The starting design is a 90-residue helical minibinder, set against a GST N-terminal domain-containing protein.

Target sequence: MSVSSQTTSFSLYHHRSCPFCAYTRSAMKPIDIEVEERDIVRNPAYRSELINGGGRAQVPCLRIESKGKVRWLYESQDIVRYLQRHAAQSADHNQTA

Starting binder sequence: GGAGFLSEEELEAELEEMRENAERQIRRMPKSLLLEVLSEKAYRRSFQIFVEDYGLSDEQIEYVKDLFREVWEELVELARELIAADEANS

Backbone model:
């Protein structure tokens, strides 16, 4: 169960044969954040979600939902850096408790 | 499933979409990472998954393998050009 301050949810829209998606997924593994993976080739509904919400079928793309707001973040390195910063903030919070 | 019904024309369109997506990523990614992301190991993995996810028949694999390799080599060439340009400017 998520703590109230961690109601942020993450979904990664990806294409398995895309090497930049593979890089992103590999770089995400050591980051202690739960991210739902949404394969746009195996599930066309995810491709439609990406286009309608993010604006284009470009992958990888991270959907960030927090407090009723949705943000769509493209670009492999931006995604990894965002998740690293989020995890660091969460870890620091927990460590000071 | 369903991907086994793709015509040669549809397979080429999928490859072109992947090329366009990859080109955008290459232009925005740190140059130091490009050759690792586009390594020979990554190529083999990406092609194997492409075959699996689109359910390609043996005939379709033979048709697309050279096209997939050509696209990949074009992306590697673009990456090398950007790395060289970056080193010349630094």
């Amino acid at each position: 169960m998520s703590v109230s301050s961690q109601t942020t949810s993450f979904s990664l829209y990806h294409h398995r044969s895309c090497p930049f998606c593979a890089y992103t997924r590999s770089a995400m593994k050591p980051i202690d954040i739960e991210v739902e993976e949404r394969d746009i080739v195996r599930n066309p509904a995810y491709r439609s979600e990406l286009i309608n919400g993010g604006g284009r079928a470009q992958v990888p793309c991270l959907r960030i939902e927090s407090k009723g707001k949705v943000r769509w973040l493209y670009e492999s390195q931006d995604i990894v850096r965002y998740l690293q910063r989020h995890a660091a903030q969460s870890a620091d919070h927990n460590q000071t408790a | 499933g369903g991907a086994g019904f793709l015509s040669e024309e549809e397979l080429e369109a999928e490859l072109e979409e992947m090329r366009e997506n990859a080109e955008r990523q290459i232009r925005r990614m740190p140059k130091s990472l490009l050759l690792e992301v586009l390594s020979e190991k990554a190529y083999r993995r990406s092609f194997q998954i492409f075959v699996e996810d689109y359910g390609l028949s043996d005939e379709q694999i033979e048709y697309v393998k050279d096209l997939f390799r050509e696209v990949w080599e074009e992306l590697v060439e673009l990456a090398r050009e950007l790395i060289a340009a970056d080193e010349a400017n630094s």

The contacts and outcomes described here reflect how a computer model sees the interface, and none comes from an experiment.

The binder gathers nonpolar side chains around the target's Pro19, Phe20 and Tyr23: Ala22 and Ile26 from its first helix, Met29 from the following loop, Leu33, Val37 and Leu38 from its second helix, and Trp72 from its fourth. Its first helix also hydrogen-bonds to the backbone of target Val59 and forms salt bridges with target Arg47 and Glu75. Its third helix lies along the target loop that carries His15, Arg16 and Ser17, and reaches target Val41 and Arg42.

Each step makes one or more substitutions in the reference, meaning the best design so far, and is compared with it. All substitutions are in the binder.

## Step 1: Asn21His

With Asn21His, in the first helix, the modelled interaction gets weaker. Asparagine packs on target Val59 and hydrogen-bonds to its backbone, whereas histidine does neither and rests on target Gln58. A backbone partner demands precise geometry, which the larger ring probably cannot supply. The reference keeps Asn21.

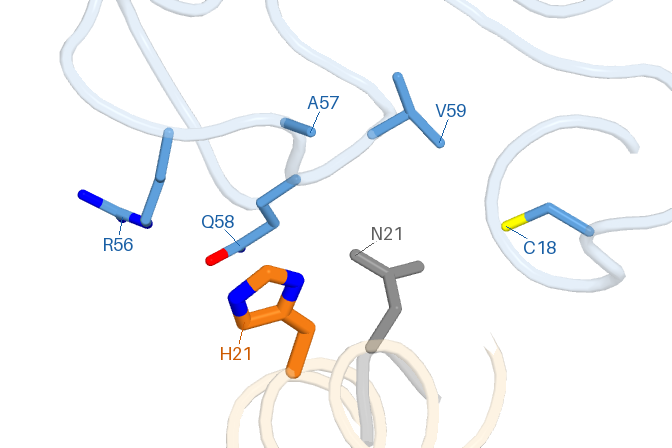
Asn21His near target Gln58 and Val59, with the old side chain in gray, the new one in orange and target residues in blue. Throughout, dashed lines are the polar contacts of just the one model drawn; the discussion ignores those that don't recur across predictions.

## Step 2: Arg24His, Leu33Ala and Asp53Asn

Together, Arg24His, Leu33Ala and Asp53Asn make the modelled interaction much weaker, and are discarded. The variant has no reliable placement on the target, so only the old contacts can be read. Arg24 grazes target Gln58, Leu33 packs on target Tyr23, and Asp53 forms salt bridges with target Arg16 and Arg42. Neutralizing that carboxylate and shortening the leucine are both plausible costs, but the effects cannot be separated.

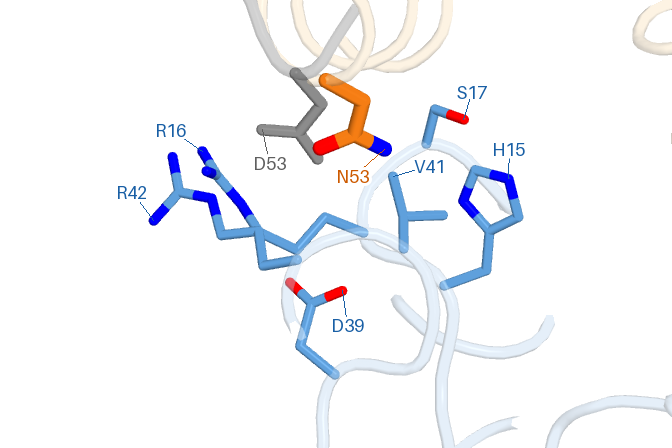
Asp53Asn with target Arg16, Asp39 and Arg42, the variant laid onto the reference's pose.

## Step 3: Glu17Asp, Arg24Lys and Leu34Ile

The modelled interaction weakens under Glu17Asp, Arg24Lys and Leu34Ile. Glu17 forms a salt bridge with target Arg47, which the shorter aspartate hardly reaches. Lys24 sits near the like charge of target Arg56, and Ile34 loses the leucine's faint contact with target Phe20. Each substitution preserves chemical class while altering reach or shape, and any could contribute. None is kept.

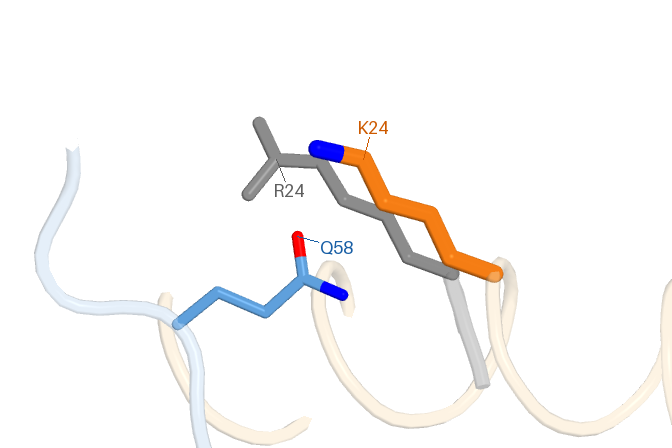
Arg24Lys beside target Gln58.

## Step 4: Ile49Val

Ile49Val, in the third helix, leaves the modelled interaction about the same. Valine packs on target Arg16 and Ser17 as isoleucine does, and the binder's Ser46 gains packing on that same serine. The extra carbon of isoleucine seems to add little here. With no clear gain, the reference stands.

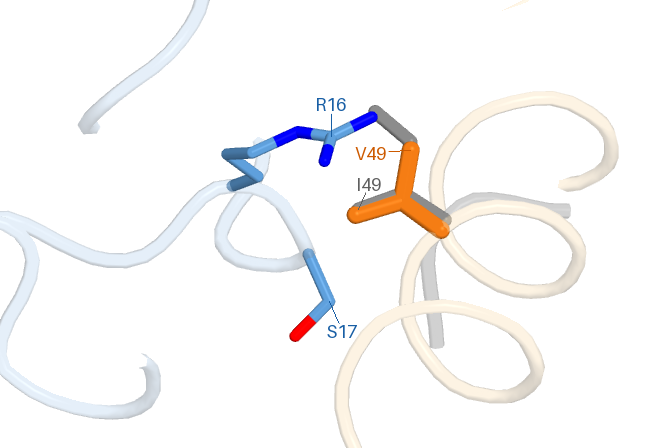
Ile49Val against target Arg16 and Ser17.

## Step 5: Tyr54Gly

After Tyr54Gly, the modelled interaction is far weaker. The tyrosine, in the third helix, hydrogen-bonds to target His15 and packs on target Val41. Glycine makes no lasting contact, and the binder shifts on the target. The ring probably helps seat this helix, though glycine may also loosen the helix itself. Tyr54 stays.

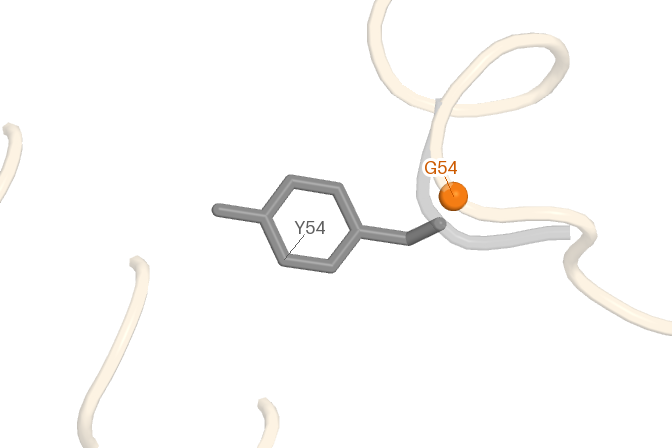
Tyr54Gly with the old binder laid onto the new pose, and no target residue near enough to draw.

## Step 6: Ala22Ser

Ala22Ser makes no real difference to the modelled interaction. Both small side chains pack on target Phe20 from the first helix, so the added hydroxyl appears to be tolerated without finding a partner on the target. The reference retains alanine.

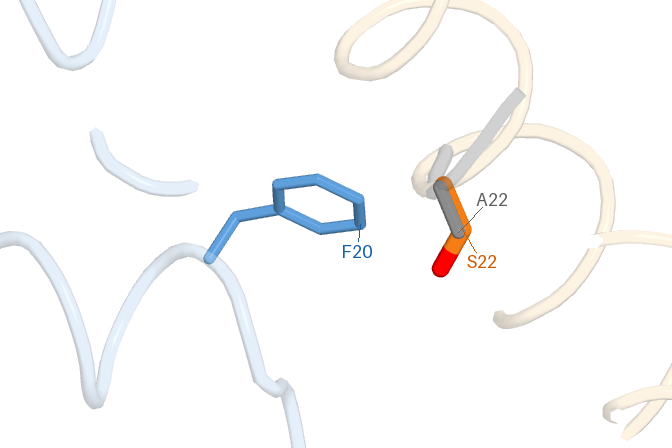
Ala22Ser next to target Phe20.

## Step 7: Leu33Phe

Leu33Phe, in the second helix, weakens the modelled interaction and is set aside. Both residues pack on target Tyr23, so the contacts do not explain the loss. A rigid ring may simply fit this space less well than leucine, even with an aromatic partner available.

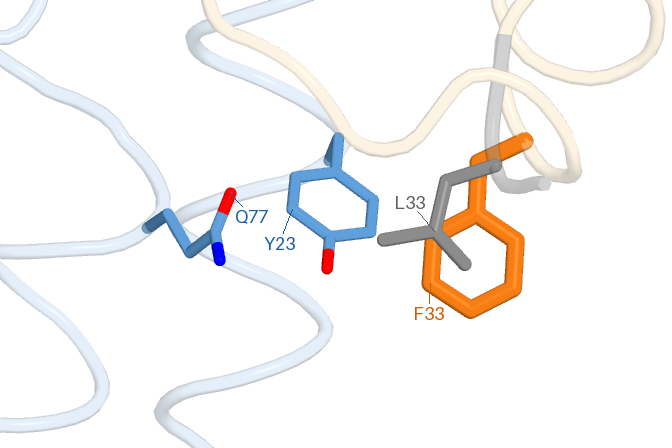
Leu33Phe with target Tyr23 and Gln77.

## Step 8: Ile26Leu, Ile49Met and Asp53His

The combination of Ile26Leu, Ile49Met and Asp53His yields a much weaker modelled interaction. No trustworthy arrangement of the complex emerges. In the reference, which remains unchanged, Ile26 packs on target Phe20, Ile49 on target Arg16 and Ser17, and Asp53 pairs with target Arg16 and Arg42. As in step 2, the charge at position 53 is removed, which makes it a suspect, but other substitutions accompany it both times.

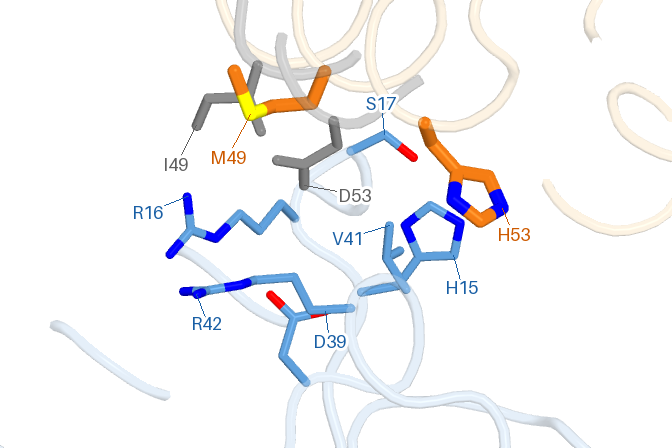
Asp53His and Ile49Met near target Arg16, Ser17, Asp39 and Arg42.

## Step 9: Pro30Arg

The modelled interaction holds roughly level with Pro30Arg. Proline, in the loop after the first helix, packs on target Gln77. Arginine hydrogen-bonds to that residue through its own backbone, and the binder's Met29 picks up packing on it. This looks like an even exchange, and proline stays.

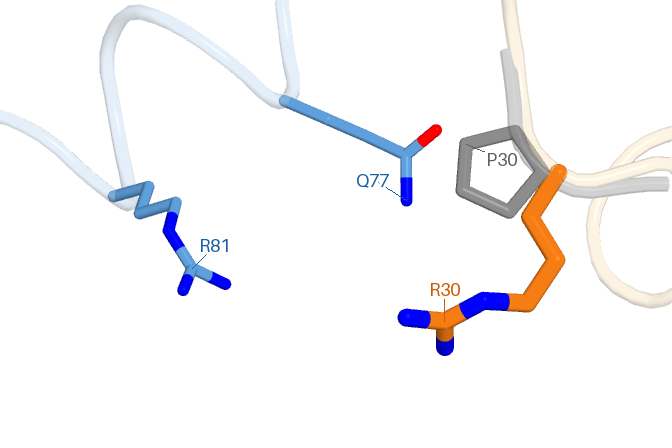
Pro30Arg near target Gln77 and Arg81.

## Step 10: Asn21Ser

Asn21Ser gives a weaker modelled interaction. Serine keeps the hydrogen bond to the backbone of target Val59 but no longer packs on that residue, and a new salt bridge from the binder's Arg28 to target Asp78 does not compensate. Histidine also lost this packing, which suggests that asparagine suits the site by offering the bond and a close fit together. It is retained.

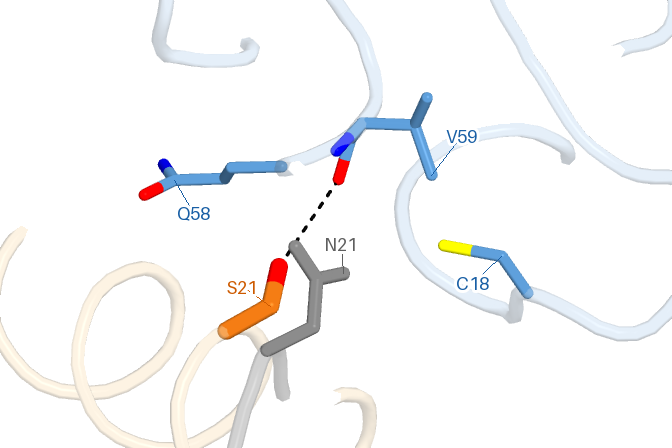
Asn21Ser with target Cys18, Gln58 and Val59.

## Step 11: Gln25Asn

With Gln25Asn, in the first helix, the modelled interaction gets stronger. Asparagine preserves the packing on target Phe20 and the hydrogen bond to the backbone of target Val59, while giving up glutamine's bond to target Ser76. The contacts alone do not account for the gain. Perhaps the shorter amide, with less flexibility to surrender, fits more easily. This variant becomes the reference.

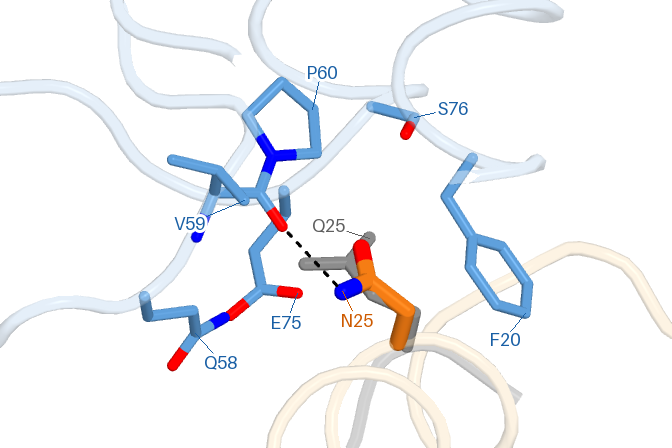
Gln25Asn among target Phe20, Val59 and Ser76.

## Step 12: Ala3Val

Ala3Val leaves the modelled interaction essentially unchanged and is not carried forward. Neither residue, in the loop at the binder's amino terminus, has steady contact with the target. Elsewhere, packing of the binder's Met18 on target His15 and of its Leu33 on target Tyr23 drops out, so individual contacts can evidently lapse without a clear cost.

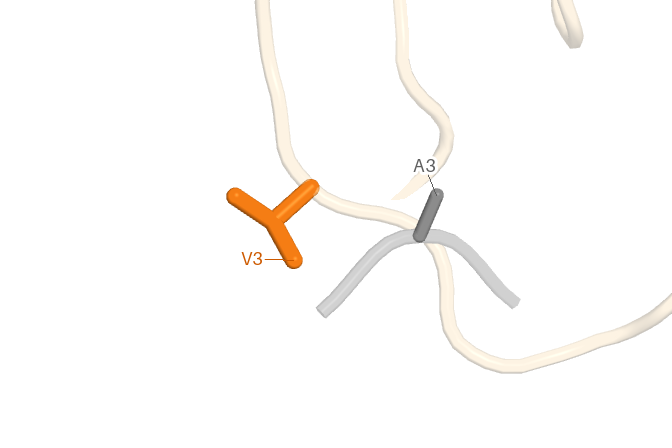
Ala3Val, with no target residue close enough to be shown.

## Step 13: Arg28Gly, Arg45Ser and Phe50Tyr

Arg28Gly, Arg45Ser and Phe50Tyr jointly weaken the modelled interaction. Arg28 packs on target Glu75 and forms a salt bridge with it, whereas glycine only brushes it. Ser45 removes a like-charge approach to target Arg25, and position 50 skims target Ser17 with either ring. The lost salt bridge is a likely cost, as is a glycine within a helix, but neither is isolated. The reference stands.

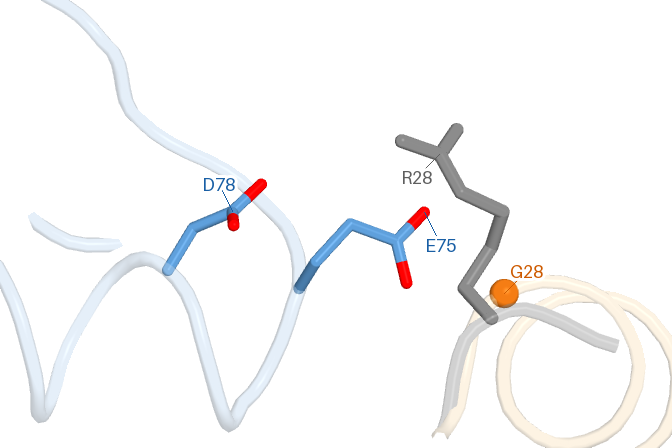
Arg28Gly near target Glu75 and Asp78.

## Step 14: Arg45Tyr

The modelled interaction also gets weaker with Arg45Tyr alone. The substitution takes a positive charge on the third helix away from target Arg25, which might be expected to help. Yet tyrosine scarcely touches target Arg16, and the binder's Asp53 stops packing on that residue. The ring may disturb its surroundings more than the charge did, though the cause is uncertain. Arg45 stays.

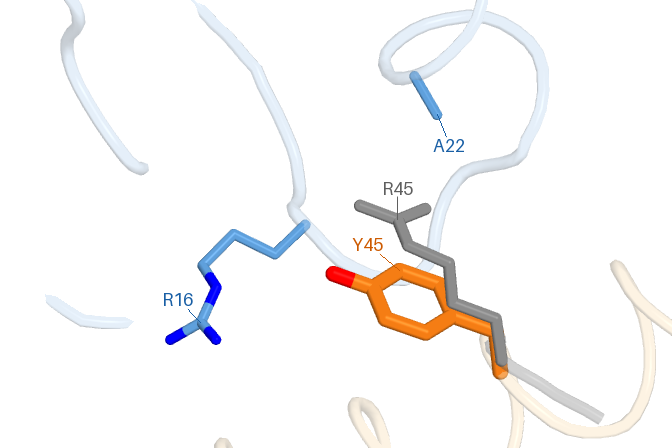
Arg45Tyr near target Arg16 and Ala22.

## Step 15: Leu33Ile, Leu38Pro and Arg45Gln

With Leu33Ile, Leu38Pro and Arg45Gln, the modelled interaction weakens sharply. Ile33 still packs on target Tyr23, and Gln45 has no steady partner. Pro38 loses the leucine's packing on target Phe20, which the binder's Leu75 now meets, and the binder's Val37 leaves target Tyr23. Proline lacks the backbone NH that helical hydrogen bonding uses, so distortion of the second helix is a plausible but untested cause. All are discarded.

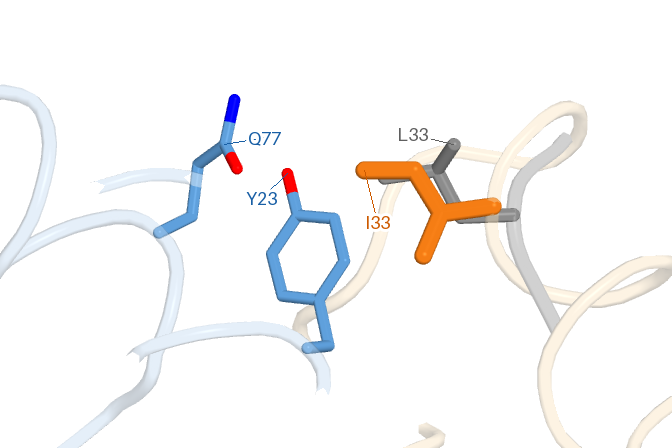
Leu33Ile beside target Tyr23 and Gln77.

## Step 16: Ala22Gly

Ala22Gly has little effect on the modelled interaction. Without the methyl group, packing on target Phe20 fades to a slight touch. Taken with the serine result, this suggests that position 22 is a minor part of the cluster around that ring. The reference keeps alanine.

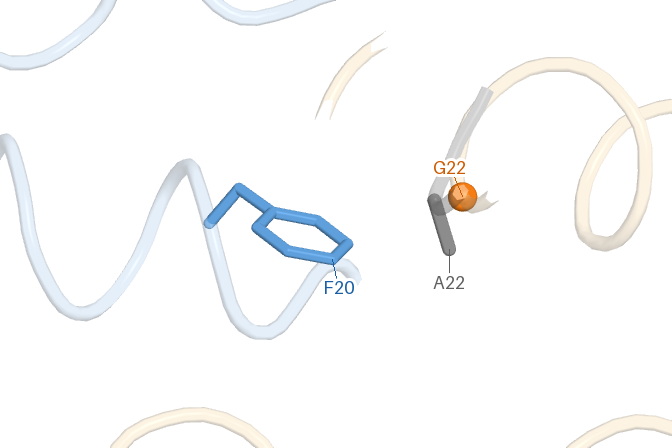
Ala22Gly beside target Phe20.

## Step 17: Ser46Phe

A weaker modelled interaction follows Ser46Phe, in the third helix. Serine hydrogen-bonds to the backbone of target Ser17. Phenylalanine gives up that bond and spreads over target Ser17, Cys18, Pro19 and Ala22. The broader contact apparently does not repay covering a polar backbone group while removing its partner, and Ser46 remains.

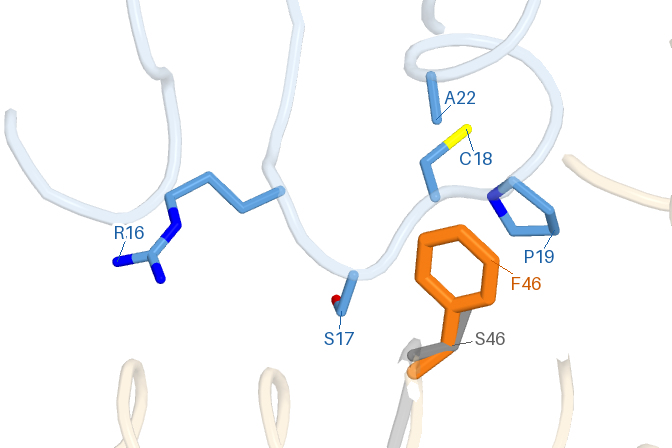
Ser46Phe against target Ser17, Cys18, Pro19 and Ala22.

## Step 18: Glu17Trp, Met29Phe and Ile49Asn

Glu17Trp, Met29Phe and Ile49Asn together make the modelled interaction stronger, and all are carried forward. Trp17 trades the salt bridge with target Arg47 for packing on target His15, Ile40, Arg47 and Ala57, and hydrogen-bonds to the backbone of that alanine. The binder's Glu14 takes over the salt bridge.

Phe29 keeps methionine's packing on target Phe20 and Tyr23 and extends to target Ser76. Asn49 stops packing on target Ser17 but stays on target Arg16, adding a hydrogen bond to its backbone. Elsewhere, the binder's Leu34 settles on target Phe20 as its Ala22 withdraws. The indole, offering both a broad surface and a hydrogen-bond donor, is an attractive explanation, but the gain belongs to the set.

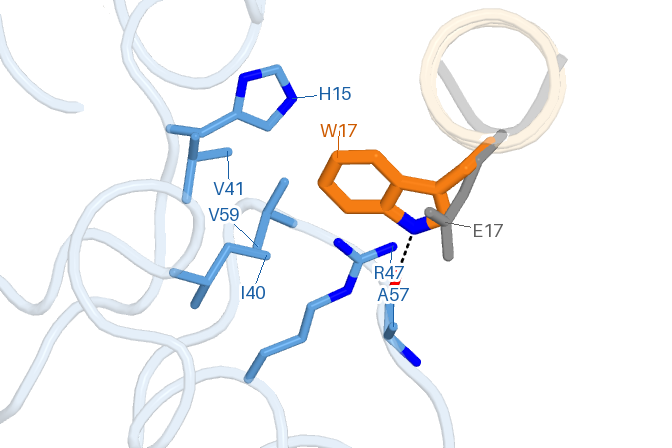
Glu17Trp among target His15, Ile40, Arg47 and Ala57.

## The resulting design and what the target favors

The best design overall carries Gln25Asn from step 11 and Glu17Trp, Met29Phe and Ile49Asn from step 18. Its modelled interaction is far stronger than that of the starting design, and its interface is predicted with confidence.

Final binder sequence: GGAGFLSEEELEAELEWMRENAERNIRRFPKSLLLEVLSEKAYRRSFQNFVEDYGLSDEQIEYVKDLFREVWEELVELARELIAADEANS

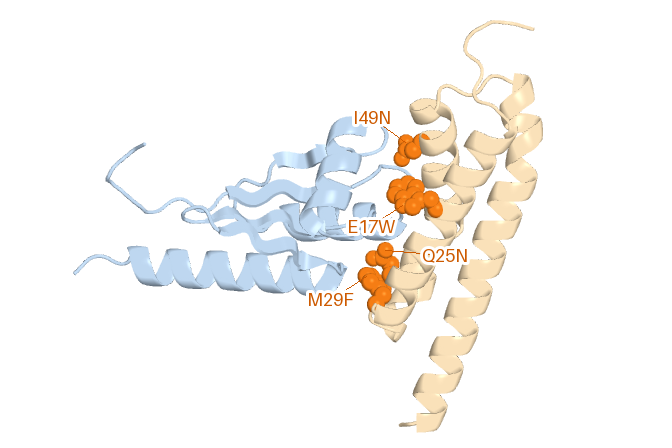
The whole final complex, with the target in pale blue, the binder in pale orange and side chains that differ from the start as orange spheres.

The predictions favor a nonpolar cover for target Pro19, Phe20 and Tyr23, supplied by the binder's Ile26, Phe29, Leu33, Leu34, Val37, Leu38 and Trp72. Added bulk is not automatically useful, since leucine fares better than phenylalanine at position 33.

They also favor compact polar side chains against the target's exposed backbone: asparagine at binder positions 21 and 25 for target Val59, and serine at 46 for target Ser17. Asn49 follows this pattern at target Arg16, although it was tried only with other substitutions. The same caveat applies to Trp17, which lies against target His15, Ile40, Arg47 and Ala57. Tyrosine at binder position 54, on target Val41, is strongly preferred to glycine.

The favored design matches the target's charges, with the binder's Glu14 facing Arg47, its Glu52 facing Arg16, its Asp53 facing Arg16 and Arg42, and its Arg28 facing Glu75. Binder positions 3, 22 and 30 tolerate the substitutions tried.

The predictions argue against histidine or serine at binder position 21, glycine at 54, phenylalanine at 46 and tyrosine at 45. Less certainly, because the evidence comes from combined substitutions, they discourage removing the charge at 28 or 53 and placing proline in the second helix.